Engineer: How does a minibinder grip a site where exposed backbone needs hydrogen-bond partners and a greasy patch lies among charged side chains? The target is the small subunit of nitrite reductase (NAD(P)H) from Gammaproteobacteria.

Target sequence: MSSAVLEESPVSSATENTWLEVCKMDDLVLNSGVCALVNDESVALFTQKVAGELKVFALSGFDPVGKANVISRGLLGSKGDTLFVASPLYKQRYCLETGKCLDDESLSLKSFTSKLENDSVFIKLA

Starting binder: GLRLIYLPPEVPLEPADEEIERRIEEEARRLGYRPMLVMYNEDEGVYYVLLFSEREDRWYVAVIQ

Predicted starting complex, target first:
Amino acid sequence: MSSAVLEESPVSSATENTWLEVCKMDDLVLNSGVCALVNDESVALFTQKVAGELKVFALSGFDPVGKANVISRGLLGSKGDTLFVASPLYKQRYCLETGKCLDDESLSLKSFTSKLENDSVFIKLA
Amino acid sequence: GLRLIYLPPEVPLEPADEEIERRIEEEARRLGYRPMLVMYNEDEGVYYVLLFSEREDRWYVAVIQ
Repeated sequence: MSSAVLEESPVSSATENTWLEVCKMDDLVLNSGVCALVNDESVALFTQKVAGELKVFALSGFDPVGKANVISRGLLGSKGDTLFVASPLYKQRYCLETGKCLDDESLSLKSFTSKLENDSVFIKLA
Repeated sequence: GLRLIYLPPEVPLEPADEEIERRIEEEARRLGYRPMLVMYNEDEGVYYVLLFSEREDRWYVAVIQ
């Protein structure tokens, strides 16, 4: 950041760049997870058709129990109205929307806000 | 037996009974897969199995009743 830009504005860069493009819509696989590497973080992207609309969920790809980047390979399922991914290593079921573990309140995956726009997929890292 | 599938994952799933899981995992290994996860769908009365094939370097989902 430089003051010539301010960096042109005291707050502009952080606020204006909250959305990061992570892939194209064509990279997504319906009812499945894909792995994206975003600023050296593994991010698991899951795509579902919800109420007739395509929706993307973004969770950390790192399994905190297995200590491995395998969440994108997990098994998708549901419990009641909650959609989840089950870790391939330890069967923990993580809510796609919140990252909270259905089986252990002490466990969670970081959840990222996501959107589809102009044939691209975006997430907020912060 | 195991039947490989390509289905939407909206299926209601819960952990499988441990004894049944063990038997399914043994069958998967006999068929040359590494079983990763076994879940149960009570509504259908079937098991969903996440498998890895080391020979093909590929992941599969299978159903068994």

Analyst: The binder pairs a loop with a target strand and lays its own strands over the patch. Every gain, loss or tie discussed here, like every structure, is a computational estimate rather than a measurement. Each variant is made from the incumbent, the best design so far, and compared with it.

Engineer: Take M36W, in the binder's first strand. Met36 only grazes target Pro88 and Leu89.

Analyst: It is predicted to be very harmful, with no reliable docking arrangement. The indole may be too bulky beside that target loop.

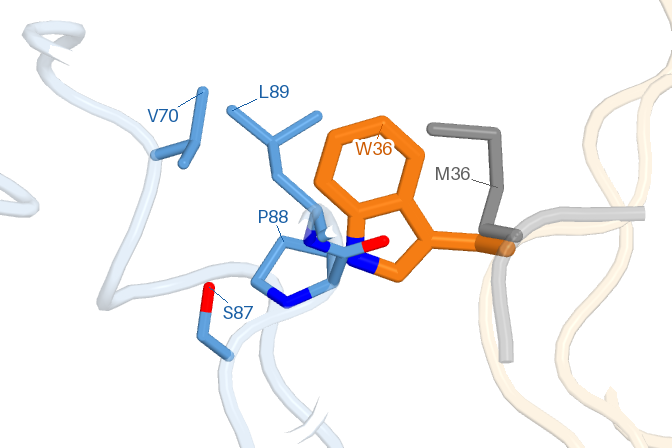
M36W overlaid on the earlier pose, with the old side chain gray, the new one orange, and target Val70, Ser87, Pro88 and Leu89 blue. The close-ups each come from a single predicted structure, whose polar contacts are dashed; only those that persist from model to model count as bonds in the text.

Engineer: What about P15E? Pro15, in the binder's loop, just brushes target Arg93.

Analyst: That comes out far behind in the prediction, without a dependable pose. Nearby positive charges apparently do not suffice to make glutamate welcome.

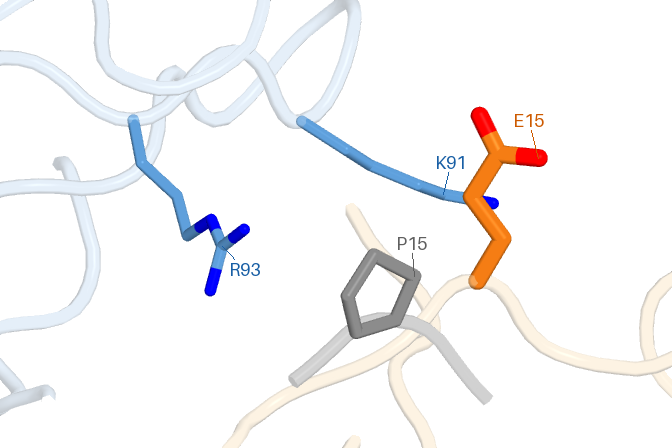
P15E beside target Lys91 and Arg93.

Engineer: And P15F, replacing that same lightly touching proline?

Analyst: It comes out far ahead in the prediction and becomes the incumbent. Phe15 lies against target Lys91, Gln92 and Arg93. Binder Glu10 gains a hydrogen bond to target Ser78, and binder Met39 reaches Ala86, while binder Pro9 and Leu37 release Asn31 and Lys91, respectively. The benefit could reflect ring packing, relief of proline's backbone constraint, or both.

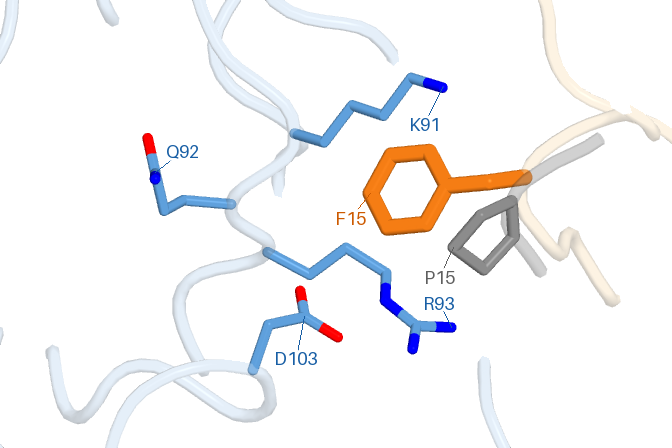
P15F with target Lys91, Gln92, Arg93 and Asp103.

Engineer: M39Y changes a first-strand methionine resting on target Leu75, Phe84, Ala86 and Arg93. How does it fare?

Analyst: The prediction puts it far behind, with no trustworthy placement. A rigid, polar-tipped ring probably cannot fit where flexible methionine does.

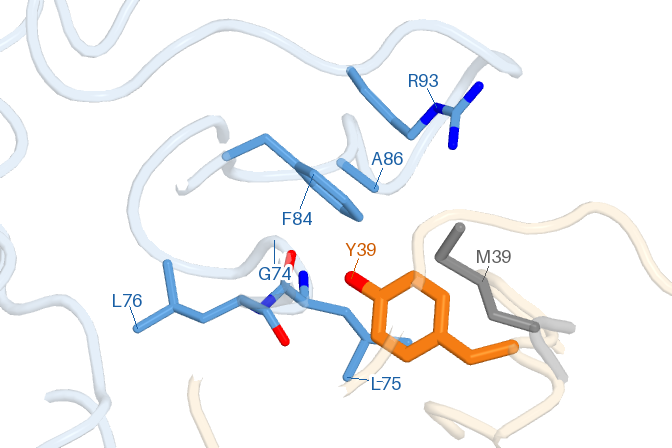
M39Y overlaid on the earlier pose, near target Leu75, Phe84, Ala86 and Arg93.

Engineer: In the binder's third strand, Trp59 touches target Arg73 and Pro88. What does W59Y do?

Analyst: It is predicted to be harmless, roughly a tie, so the incumbent stays. Tyr59 keeps the Arg73 contact but loses Pro88, suggesting that this ring can manage without touching both.

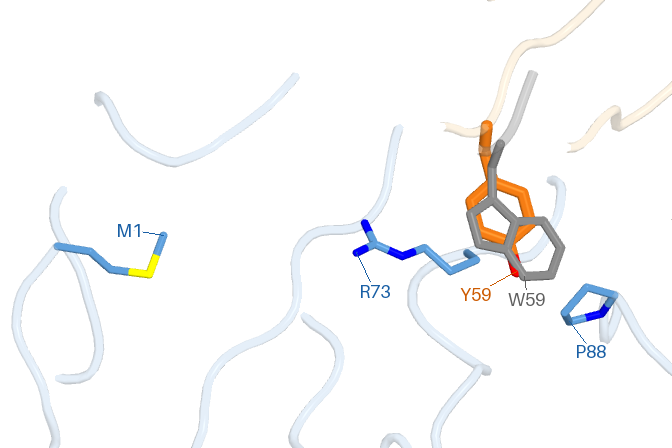
W59Y with target Arg73 and Pro88.

Engineer: Suppose W59I replaces the tryptophan over those two residues.

Analyst: That is predicted to be very harmful, and the docking becomes uncertain. A short, branched side chain may lack the flat face to lie along target Arg73.

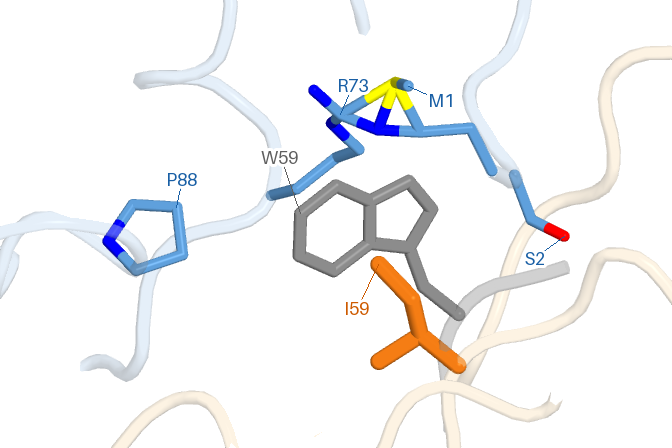
W59I with target Met1, Ser2, Arg73 and Pro88.

Engineer: Binder Met36 now rests against target Pro88. What about M36F?

Analyst: It comes out behind in the prediction, although Phe36 touches both Pro88 and Leu89. Together with the larger setback for tryptophan, this suggests that the spot prefers a slim, flexible chain.

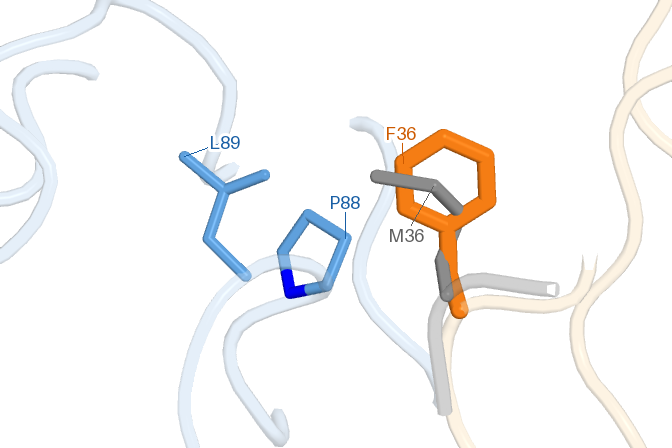
M36F beside target Pro88 and Leu89.

Engineer: M39S shortens the side chain covering target Leu75, Phe84, Ala86 and Arg93. What follows?

Analyst: Great harm is predicted, and no convincing pose emerges. Serine presumably leaves the greasy patch uncovered. Given the tyrosine result, both fit and nonpolar reach seem to matter.

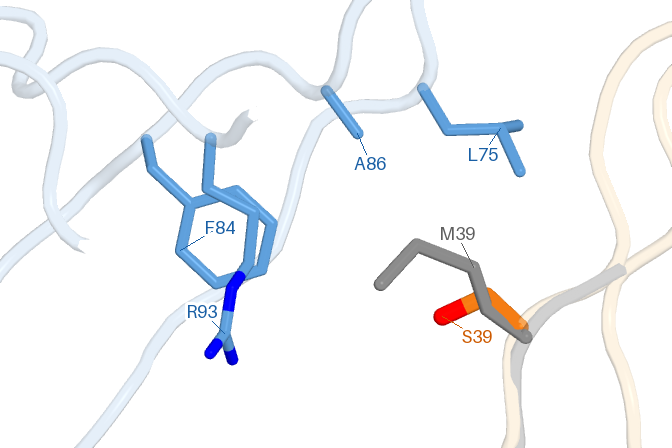
M39S overlaid on the earlier pose, near target Leu75, Phe84, Ala86 and Arg93.

Engineer: In the binder's loop, Glu10 contacts target Gln48 and Leu83 and hydrogen-bonds to Ser78. How about E10A?

Analyst: The mutation is predicted to be helpful and joins Phe15 in the incumbent. Ala10 settles against target Leu76 and Gly77. Binder Leu7 gains contact with Val29 and a backbone hydrogen bond to Asn31, and binder Val11 adds a backbone hydrogen bond to Ser78, though binder Met39 loses Ala86. A small methyl group may let the loop seat more closely.

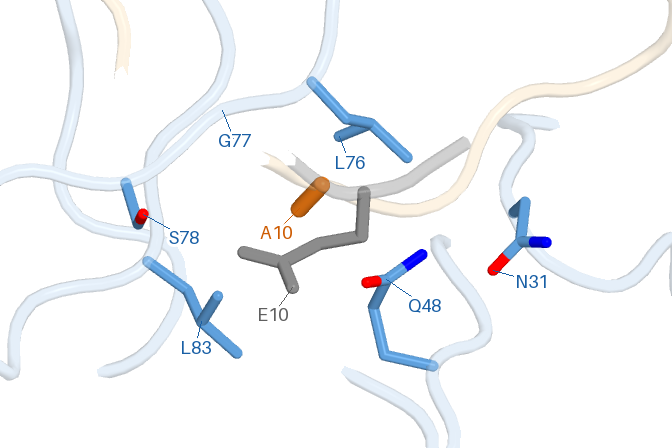
E10A with target Gln48, Leu76, Gly77, Ser78 and Leu83.

Engineer: Leu13, in that loop, touches target Leu75 and Gly77, while its backbone hydrogen-bonds to Arg93 and the backbone of Ser78. What does L13I do?

Analyst: It falls far behind in the prediction. Ile13 adds target Phe84 and keeps the other contacts except the Arg93 bond. Binder Leu7 loses its Asn31 bond, and binder Met39 loses Phe84 and Arg93. Branching nearer the backbone may disturb the neighboring packing.

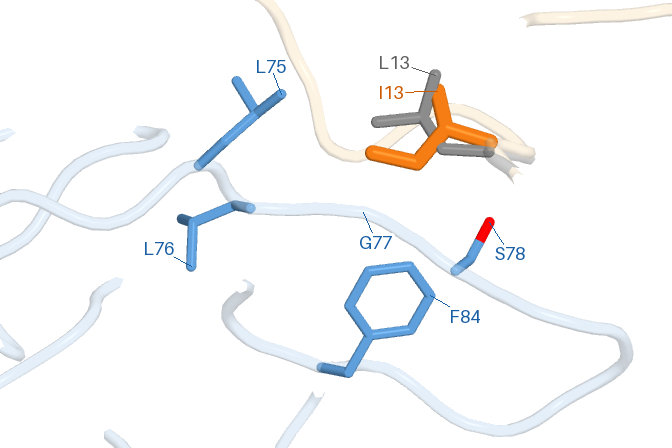
L13I with target Leu75, Gly77, Ser78 and Phe84.

Engineer: And L7T? That binder loop leucine has the contact with target Val29 and the backbone bond to Asn31.

Analyst: It is predicted to be very harmful. Thr7 meets target Asn31 and Ser32, but the binder shifts, parting its Met36 from Pro88 and its Leu50 from Gly74. Threonine perhaps favors a loop shape that misaligns the strands.

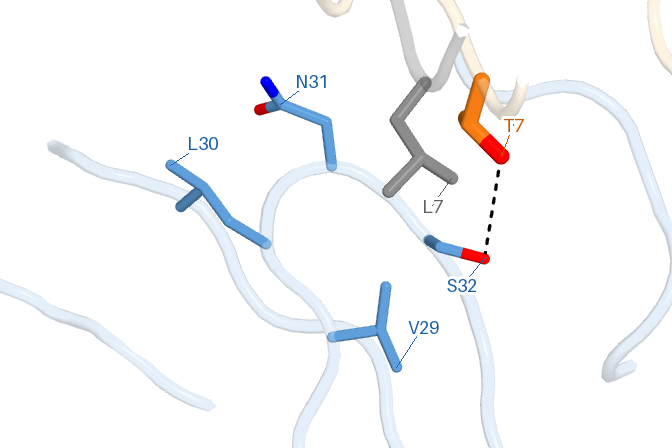
L7T with target Val29, Leu30, Asn31 and Ser32.

Engineer: What if W59F replaces the indole on target Arg73 and Pro88?

Analyst: The variant comes out far behind in the prediction and lacks a credible pose. Since tyrosine is tolerated, a ring alone seems insufficient; the extra reach or polar group of tyrosine and tryptophan may matter.

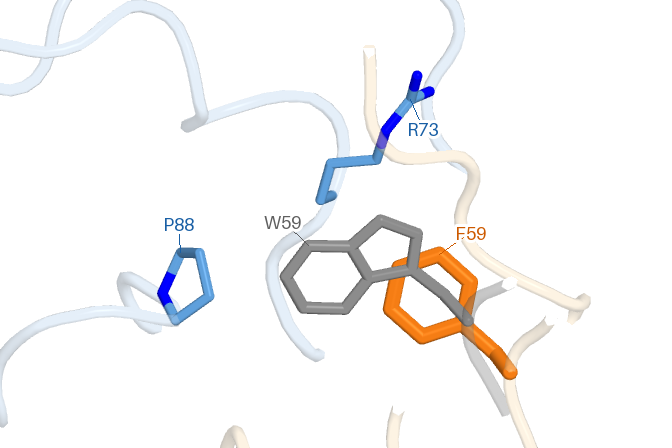
W59F overlaid on the earlier pose, beside target Arg73 and Pro88.

Engineer: Binder Phe15 currently touches target Lys91, Arg93 and Asp103. How does F15K compare?

Analyst: It comes out about level in the prediction, so Phe15 stays. Lys15 makes no lasting target contact, so ring packing does not explain the earlier gain well. Removing proline may matter more, provided the replacement is not acidic like glutamate.

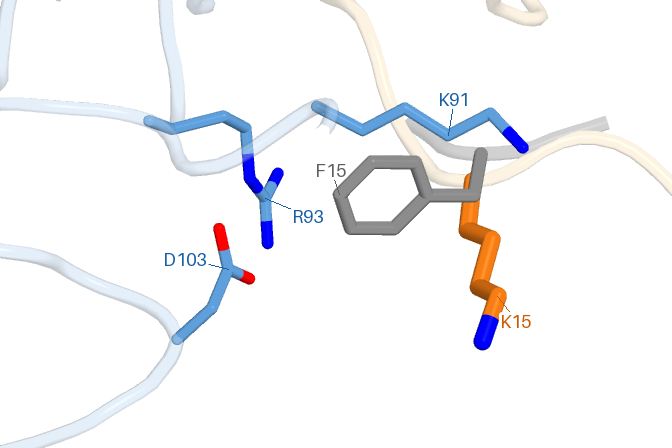
F15K with target Lys91, Arg93 and Asp103.

Engineer: Leu50, in the binder's second strand, sits against target Gly74 and Pro88. What about L50Q?

Analyst: The prediction places it far behind. Gln50 trades that packing for a hydrogen bond to the backbone of target Arg73. Binder Leu37 gains Ser87 and Pro88, while binder Leu7 loses Val29. The new bond probably cannot repay the lost nonpolar packing and the cost of stripping water from an amide.

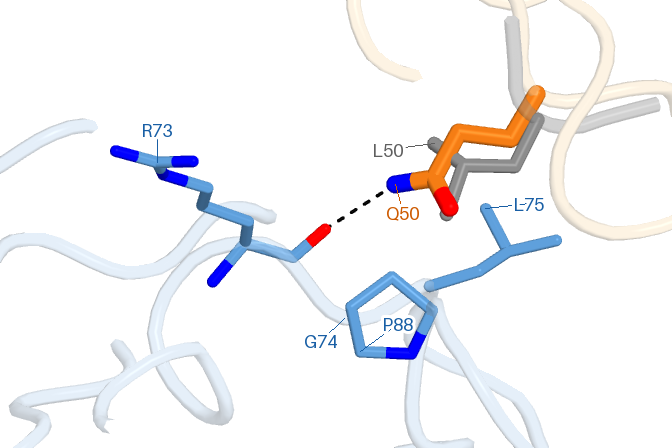
L50Q with target Arg73, Gly74, Leu75 and Pro88.

Engineer: A10G removes the binder's methyl group next to target Leu76 and Gly77. What happens?

Analyst: That is predicted to be very harmful. Gly10 only skims target Gln48, Gly77 and Ser78, and binder Leu7 loses both Val29 and its Asn31 bond. Glycine likely sacrifices packing and loosens the loop.

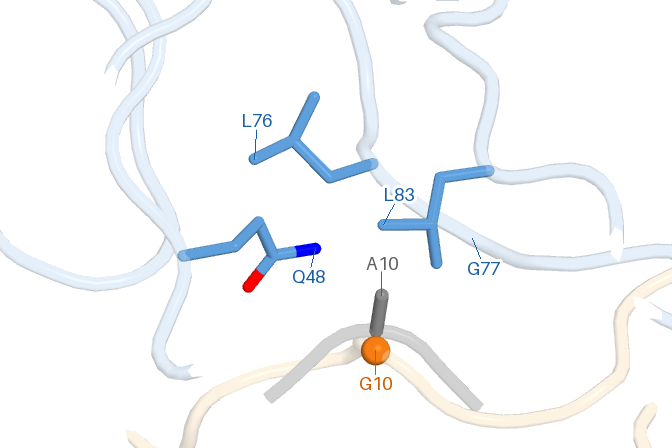
A10G with target Gln48, Leu76, Gly77 and Leu83.

Engineer: How about L7P, again replacing the leucine that touches target Val29 and bonds to Asn31?

Analyst: It comes out ahead in the prediction and is carried forward. Pro7 keeps the backbone hydrogen bond to Asn31 and nestles against Asn31 and Ser32. Threonine touches those residues too, so proline's advantage may lie in holding the backbone in a suitable shape.

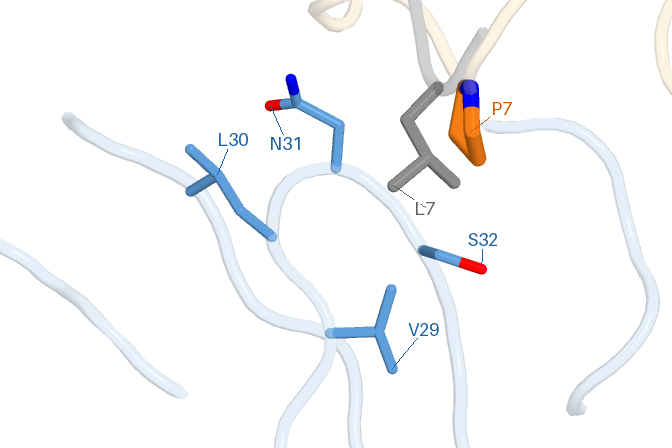
L7P with target Val29, Leu30, Asn31 and Ser32.

Engineer: Which design is best overall?

Analyst: L7P+E10A+P15F, which comes out far ahead of the start in the prediction and has a confidently modelled interface.

Its sequence: GLRLIYPPPAVPLEFADEEIERRIEEEARRLGYRPMLVMYNEDEGVYYVLLFSEREDRWYVAVIQ

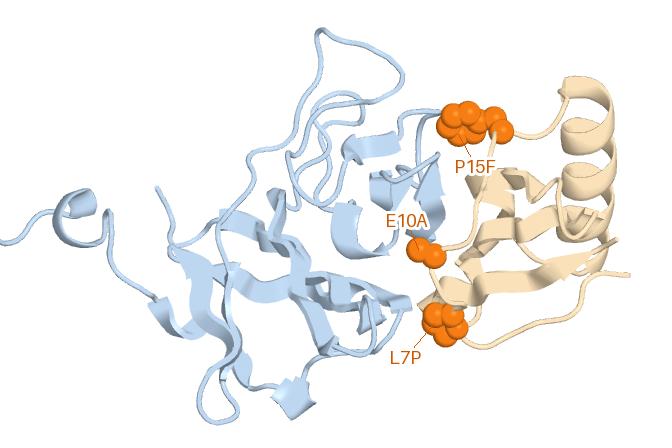
The final complex, with the target pale blue, the binder pale orange and the side chains changed by L7P+E10A+P15F as orange spheres.

Engineer: So what does this target want from a binder?

Analyst: The predictions favor a closely seated loop, with binder Val11 and Leu13 pairing with the backbone of target Ser78. That loop does best with rigid proline at 7, small alanine at 10, leucine at 13, and phenylalanine or lysine at 15.

On the binder's strands, they favor flexible nonpolar chains: Met39 over target Leu75 and Phe84, and Met36 and Leu50 against Pro88. Position 59 suits tryptophan or tyrosine beside target Arg73. Binder Leu37 and Val61 also cover Leu75, and binder Glu21 forms a salt bridge with Lys91, though no variant tests those positions.

The predictions disfavor bulky rings at 36 and 39, serine at 39, glutamine at 50, and isoleucine or phenylalanine at 59. In the loop, they argue against threonine at 7, glycine at 10, isoleucine at 13, and glutamate or proline at 15.